An arginine on a loop, reached by a pair of the starting binder's asparagines, was the most distinctive residue of this site on a DUF3606 domain-containing protein from Xanthomonadales. The binder was a helical minibinder of 94 residues.

Target sequence: MNERRTVVSPLRMPAQSTDRIDLSSHWELTYWATQWGVSPEQIVRAVASVGTNLRLVRRECAAVRSLRV

Starting binder: SEEEEGVAAVKMDANLSPAEMDETVSNFGANLAAARDTLRRHPDSPMLRAIVKVVVRGQIRRMERIRRRHPGLAAARPAFARLLDGFKETLALL

In silico complex, binder last:
């Protein structure tokens, strides 16, 4: 099991203190895109739909993925 | 794509209680602040400028949809119109 804090950084920042996604942070976009199985561009489109609230962005990304056949 | 709203967002916005509208308005406030902060902190980034433009356009579309579906709840909250104007002002700078 490799739960290393170095997924992108030594801190587990996104899991601890982040209620909002920062689109100016490339590593944060990459981190969440990897975690949710989407592209960073899909995250930008989700933010355009629901704003920067992380929970809402995740829900939007999940809804878009579910449209795939 | 740019005209089509998000799937989950459309469902969330369809049935907003007064309390959910208050939370939604608070989120619009945070979203506008985040957009402006990004532009302020990264004035020389064409990429971030383009990203913020996409986001601000999306927020305006969502706010206008919510106002159409819940005109009473939106009208009862002066912050709603103020935030919508704020997004439009921000878009005009992009």
């Amino acid at each position: 099991m490799n739960e290393r804090r170095t997924v992108v950084s030594p801190l587990r920042m996104p899991a601890q203190s982040t209620d909002r996604i920062d689109l100016s942070s490339h590593w944060e976009l990459t981190y969440w895109a990897t975690q949710w199985g989407v592209s960073p561009e899909q995250i930008v489109r989700a933010v355009a739909s629901v704003g920067t609230n992380l929970r809402l962005v995740r829900r939007e990304c999940a809804a878009v993925r579910s449209l795939r056949v | 794509s740019e005209e089509e709203e998000g799937v989950a967002a459309v469902k969330m916005d369809a049935n907003l209680s007064p309390a959910e509208m208050d939370e939604t308005v608070s989120n619009f406030g945070a979203n506008l602040a985040a957009a402006r902060d990004t532009l302020r902190r990264h004035p020389d980034s064409p990429m971030l400028r383009a990203i913020v433009k996409v986001v601000v356009r999306g927020q305006i579309r969502r706010m206008e949809r919510i106002r159409r579906r819940h005109p009473g709840l939106a009208a009862a909250r002066p912050a709603f119109a103020r935030l919508l104007d704020g997004f439009k002002e921000t878009l005009a700078l992009l």

All structures here were predicted by computer, and all outcomes were computed from their interfaces, not measured.

Initially, binder helix 1 lay against target Leu56, Arg59, Glu60 and Ala63. Helix 2 faced that loop arginine, Arg20, along with target Gly51 and Thr52, while helix 3 covered target Leu23, Ser24, Val44, Val47 and Ala48. Each mutant was built on the current lead, the best design up to that point.

## Mutant 1

The predicted effect of G6K, A9Q, I51M and V54Y on binding was detrimental. Binder Tyr54 packed against target Val44, Arg45 and Ala48, but Met51 only grazed the target's Leu23 and Val44, where isoleucine had sat snugly. The pose shifted, and binder residues 7 to 9 lost their backbone hydrogen bonds to target Glu60. The starting design remained the current lead.

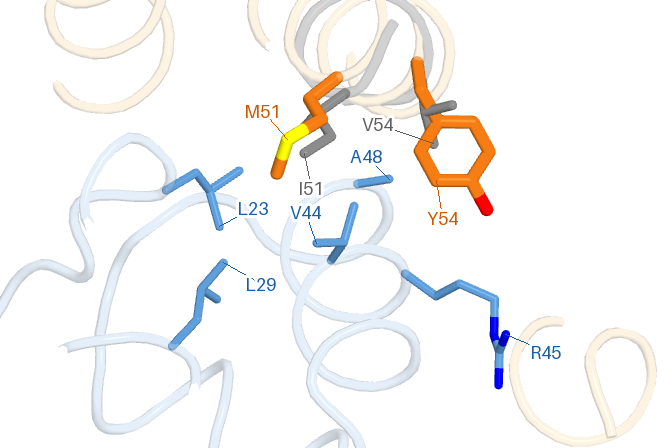
V54Y and I51M near target Leu23, Val44, Arg45 and Ala48, with old side chains gray, new ones orange and target residues blue. Throughout, dashed lines are the polar contacts of just the one model drawn; the text goes by what most predictions agree on, which may be fewer bonds.

## Mutant 2

The short version for V54F: better predicted binding. On helix 3, valine had hardly reached target Val44 and Ala48, whereas phenylalanine rested against both and against Arg45. The larger ring probably covered this helical surface well enough to outweigh binder Ile51's lost packing with target Val44. V54F was carried forward.

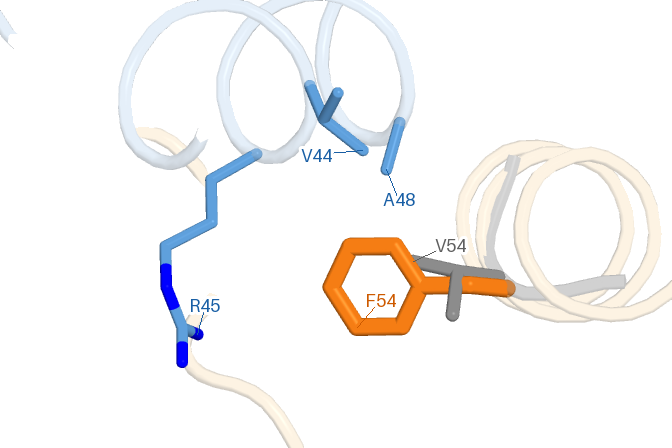
V54F beside target Val44, Arg45 and Ala48.

## Mutant 3

Given N27D and N31D, the mutant was expected to surpass the current lead in binding. These helix 2 asparagines had hydrogen-bonded to target Arg20, and each aspartate formed a salt bridge with it. Asp27 also hydrogen-bonded to target Asn53, and Asp31 to the side chain of target Thr52. Adding complementary charge without bulk plausibly outweighed the contacts that binder Arg41 and His42 lost with target Asp22 and Ser24. Both mutations were kept.

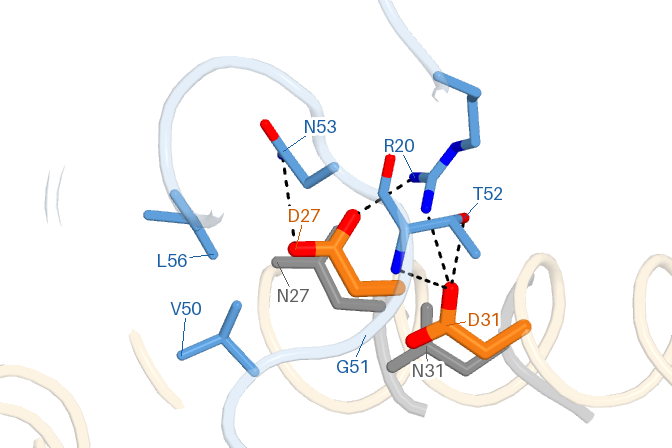
N31D and N27D with target Arg20, Gly51, Thr52 and Asn53.

## Mutant 4

The computed effect of E5D, A30D, D31E and G58K on binding was severely detrimental. No reliable pose emerged, so the new contacts could not be read. Binder Ala30 and Asp31 had engaged target Arg20, and Gly58 had lain near target Ala48. Crowded acids or a lysine too large for that gap were possible causes. The set was dropped.

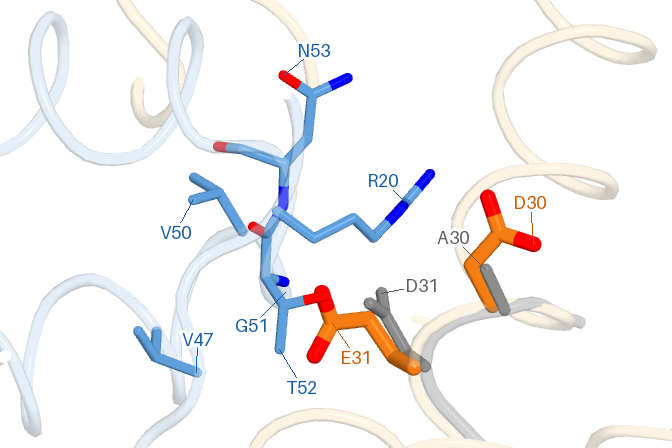
D31E and A30D near target Arg20 and Thr52, with the mutant laid onto the earlier design's pose.

## Mutant 5

The short version for D31E and R62T: weaker predicted binding, so neither was kept. Binder Glu31 preserved the salt bridge to target Arg20, while position 62 switched its hydrogen bond from the backbone of target Val50 to that of Ser49. Binder Val7 lost contact with target Glu60 and Leu67, suggesting that the cost lay in the seating of helix 1.

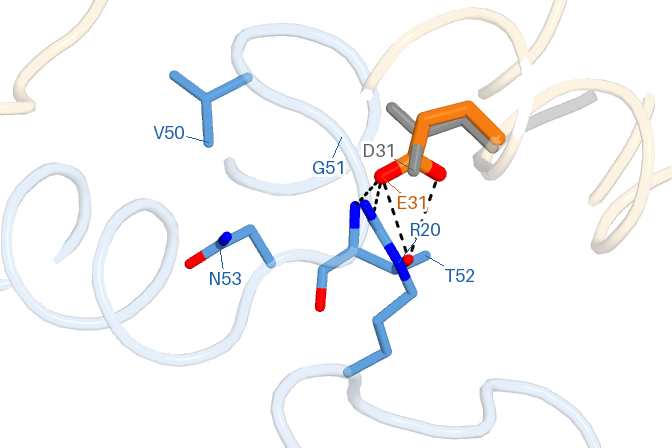
D31E beside target Arg20, Gly51 and Thr52.

## Mutant 6

Given M12W and D31N, the mutant was expected to bind far less well than the current lead. Binder Asn31 still met target Gly51 and Thr52 but gave up the Arg20 salt bridge. Trp12 leaned on target Val50 where methionine had met Leu56, and binder Val7 again let go of target Glu60 and Leu67. Lost charge, added bulk or both could have been responsible.

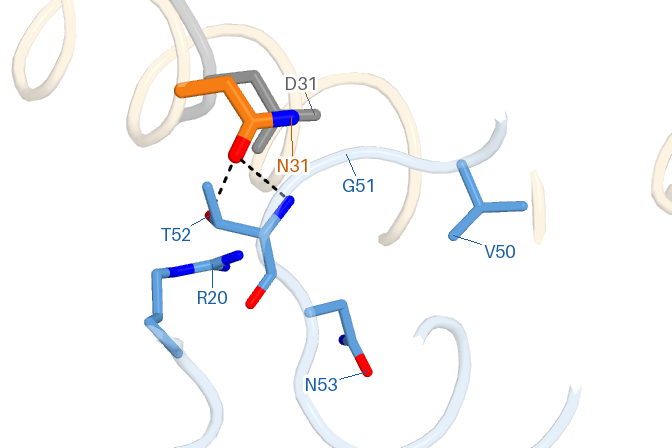
D31N beside target Arg20, Gly51 and Thr52.

## Mutant 7

The modelled effect of E2L, A30H, A34W and F54Y on binding was favorable. On helix 2, Ala34 had made no lasting contact, but tryptophan reached target Asp22, Leu23 and Thr52 and hydrogen-bonded to Asp22. His30 added a hydrogen bond to target Arg20, and binder Arg41 regained its salt bridge with target Asp22.

Tyr54 covered the same residues as phenylalanine, and Leu2 stayed off the interface. The gain therefore probably came from helix 2, although no mutation was isolated. All four entered the current lead.

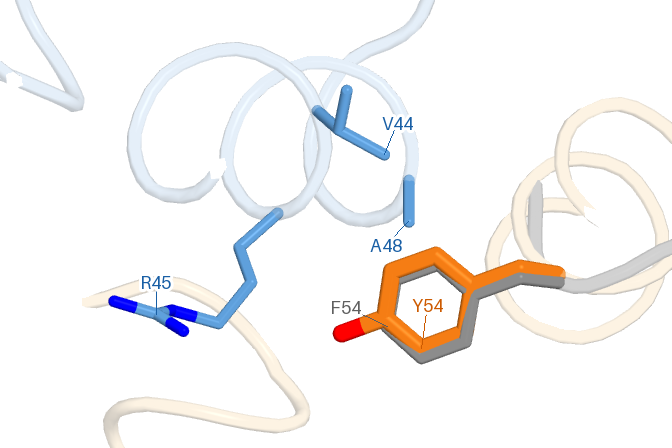
F54Y against target Val44, Arg45 and Ala48.

## Mutant 8

The short version for E4Y and D31R: much worse predicted binding. The binder could not be placed with confidence, and the pair was discarded. Its Glu4 had only brushed target Ser49, so the likelier cause was replacing Asp31 with a long, positive side chain facing target Arg20.

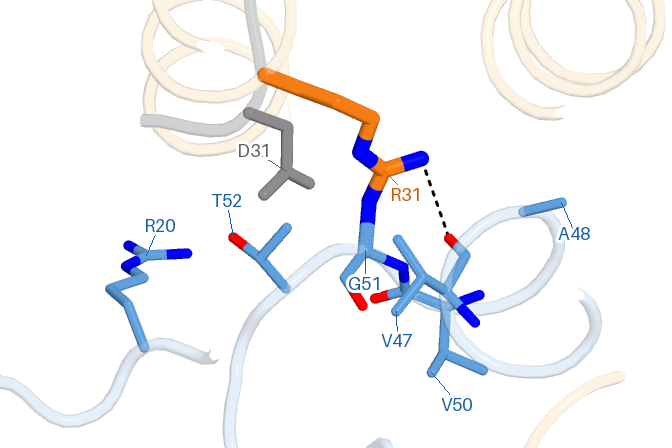
D31R near target Arg20, Val50, Gly51 and Thr52.

## Mutant 9

Given E5A, the mutant was expected to bind about as well as the current lead. This binder loop position went from skimming target Ser49 to skimming Glu60 and Leu67. Binder Arg62 gained packing with target Val50, while Val7 lost it with target Ala63 and Leu67, apparently an even trade. Glu5 was retained.

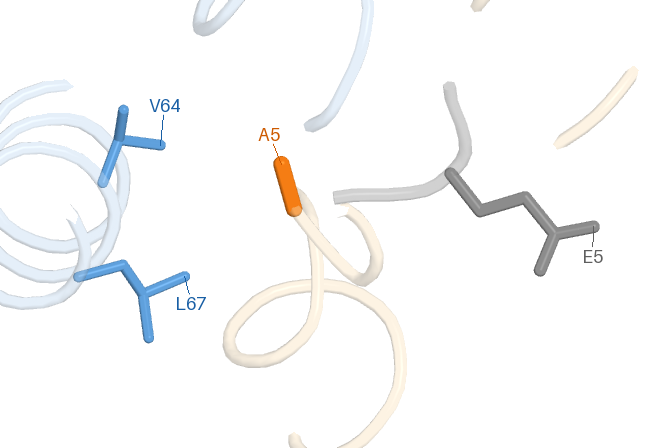
E5A near target Val64 and Leu67, with the old binder laid onto the new pose.

## Mutant 10

The predicted effect of E5F, D27L, D31T and L48F on binding was unfavorable. Binder Phe5 found new packing against target Gln42, Arg45, Ala46 and Val64, and Phe48 met target Ser24 as leucine had. Leu27 and Thr31, however, could not form salt bridges with target Arg20, and binder Val7 lost its contacts. The added nonpolar surface seemingly did not cover those losses, and nothing was kept.

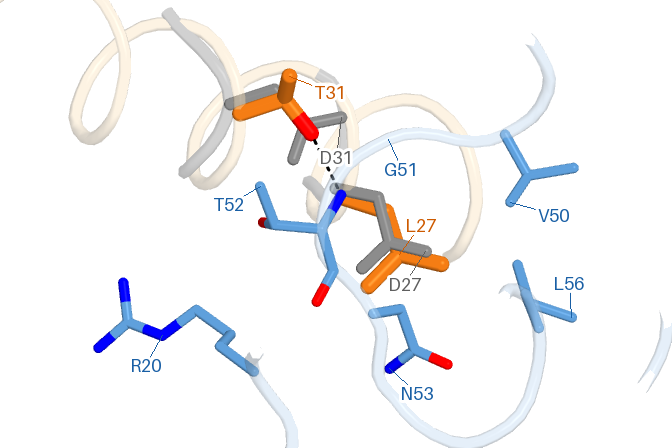
D31T and D27L with target Arg20, Gly51, Thr52 and Asn53.

## Mutant 11

The short version for E3Q and T38V: little or no change in predicted binding. Binder position 3 had no stable target contact either way. Val38 settled against target Ser24, which threonine had only grazed, and the backbone of binder Glu4 gained a hydrogen bond to target Ser49. These additions appeared to matter little, and the current lead stood.

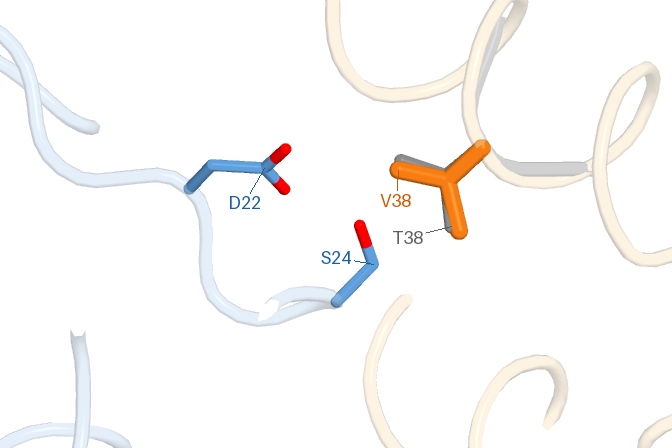
T38V beside target Asp22 and Ser24.

## Mutant 12

Given D27T, T38L, V55I and Q59I, the mutant was expected to fall far short of the current lead in binding. With no trustworthy pose, only the old contacts offered clues. The mutations removed the Asp27 charge facing target Arg20 and the Gln59 amide near the backbone of target Ala48 and Gly51. They also enlarged Val55, which already fitted against target Val47 and Ala48. Any of these might have contributed.

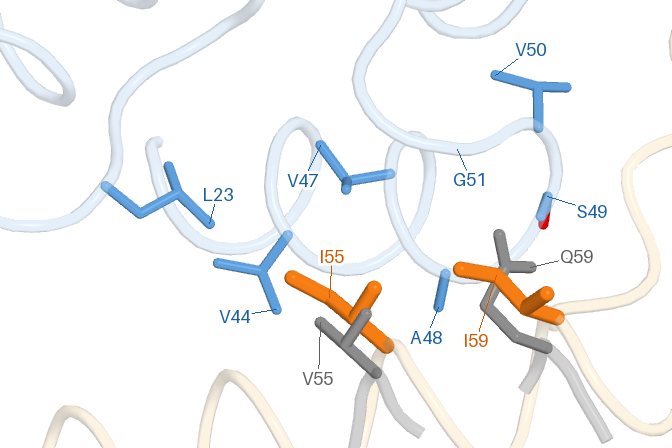
V55I and Q59I near target Val47, Ala48 and Gly51.

## Mutant 13

The computed effect of E3Q, D27N, D31L and L48M on binding was strongly detrimental, and the set was rejected. The pose was too uncertain to interpret, including whether Met48 kept leucine's contact with target Ser24. Neutralizing the binder aspartates around target Arg20 was the most plausible explanation.

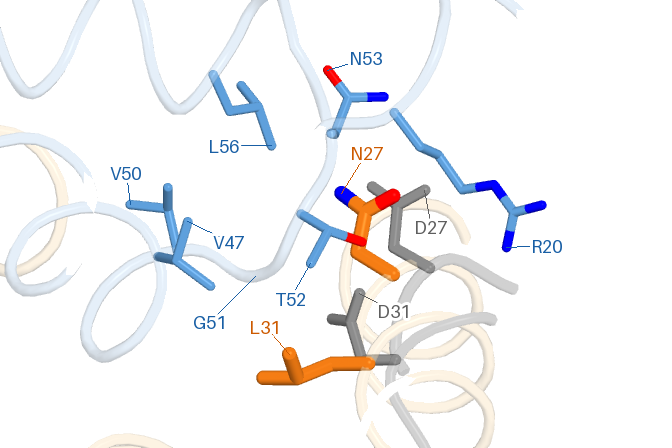
D31L and D27N near target Arg20, Thr52 and Asn53.

## Mutant 14

The short version for D31E and I51F: much weaker modelled binding. Binder Glu31 again held target Arg20, while Phe51 met target Val44 where isoleucine had met Leu23. Asp27 lost its hydrogen bond to target Asn53, and Trp34 its packing with target Asp22 and Thr52. The larger side chains may have unseated helix 2, and neither was adopted.

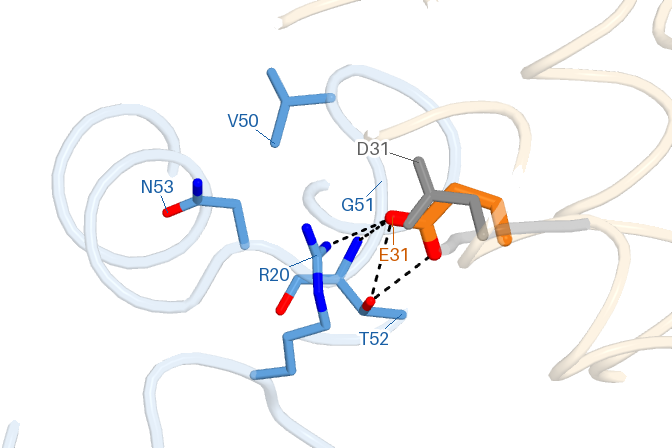
D31E with target Arg20, Gly51, Thr52 and Asn53.

## Mutant 15

Given M12I, S26E, R41K and M47Y, the mutant was expected to roughly match the current lead in binding. Binder position 12 moved from target Leu56 to Arg59, Glu26 made no lasting contact, and Tyr47 just reached target Leu29. Lys41 lost arginine's bonds to target Asp22 and Ser24. Those bonds were perhaps dispensable, or offset by new packing such as binder Ile51 against target Val44. Nothing was carried forward.

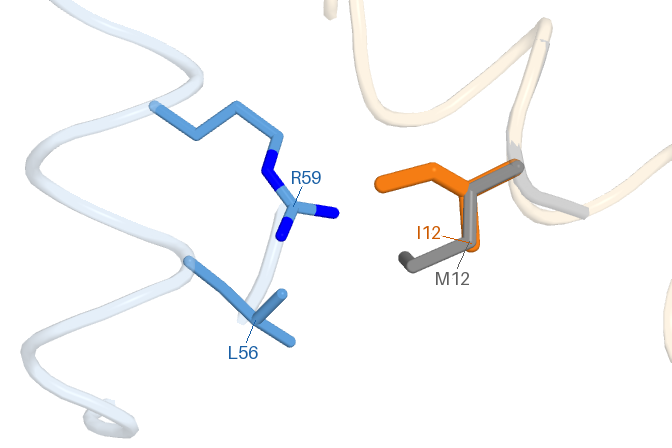
M12I beside target Leu56 and Arg59.

## Mutant 16

The predicted effect of D27F and H42Q on binding was severely detrimental. Binder position 42 remained marginal to target Ser24. Phe27 lay against target Arg20 and Asn53 without aspartate's salt bridge or hydrogen bond, and binder Trp34 lost packing with target Asp22 and Thr52. That pointed to D27F as the likelier cause, and the current lead was unchanged.

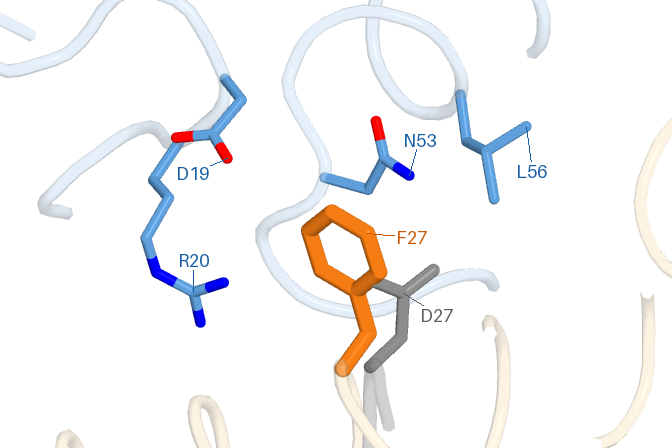
D27F with target Asp19, Arg20, Asn53 and Leu56.

## The final design

Mutant 7 was the best overall, with a confidently modelled interface and far better predicted binding than the start. It carried E2L, N27D, A30H, N31D, A34W and V54Y.

Final binder: SLEEEGVAAVKMDANLSPAEMDETVSDFGHDLAWARDTLRRHPDSPMLRAIVKYVVRGQIRRMERIRRRHPGLAAARPAFARLLDGFKETLALL

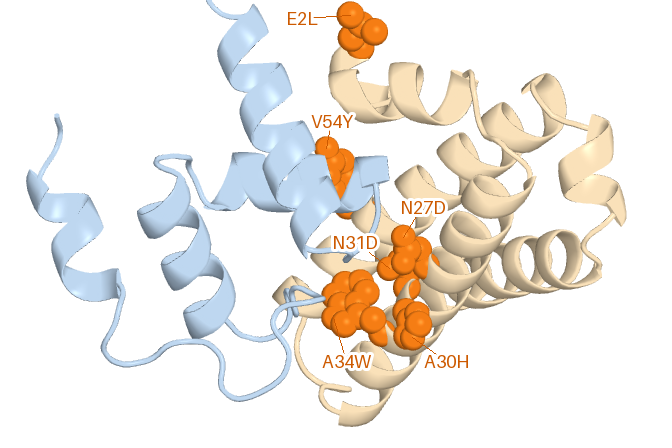
The whole final complex, with the target pale blue, the binder pale orange and side chains that differ from the start as orange spheres.

## What the target wanted

The predictions favored short, acidic side chains at binder positions 27 and 31, paired with target Arg20 and hydrogen-bonded to Asn53 and Thr52. Every mutant that replaced either aspartate fared worse, even when glutamate kept the salt bridge, though each also carried other mutations. His30 and Trp34 were favored as part of a group and extended helix 2's contact with the target's loops.

On helix 3, the models preferred an aromatic ring at position 54, over target Val44, Arg45 and Ala48. Phenylalanine helped by itself, and tyrosine made the same contacts. The best design also kept aliphatic Ile51 and Val55 on nonpolar target residues, polar Gln59 and Arg62 at the target's backbone, and the backbone of binder residues 7 to 9 bonded to target Glu60.

Changes tried at binder positions 3, 5 and 38 brought no predicted gain. The predictions argued against neutral, positive or longer side chains at positions 27 and 31, and against buying new packing at the expense of the contacts around target Arg20 and Glu60.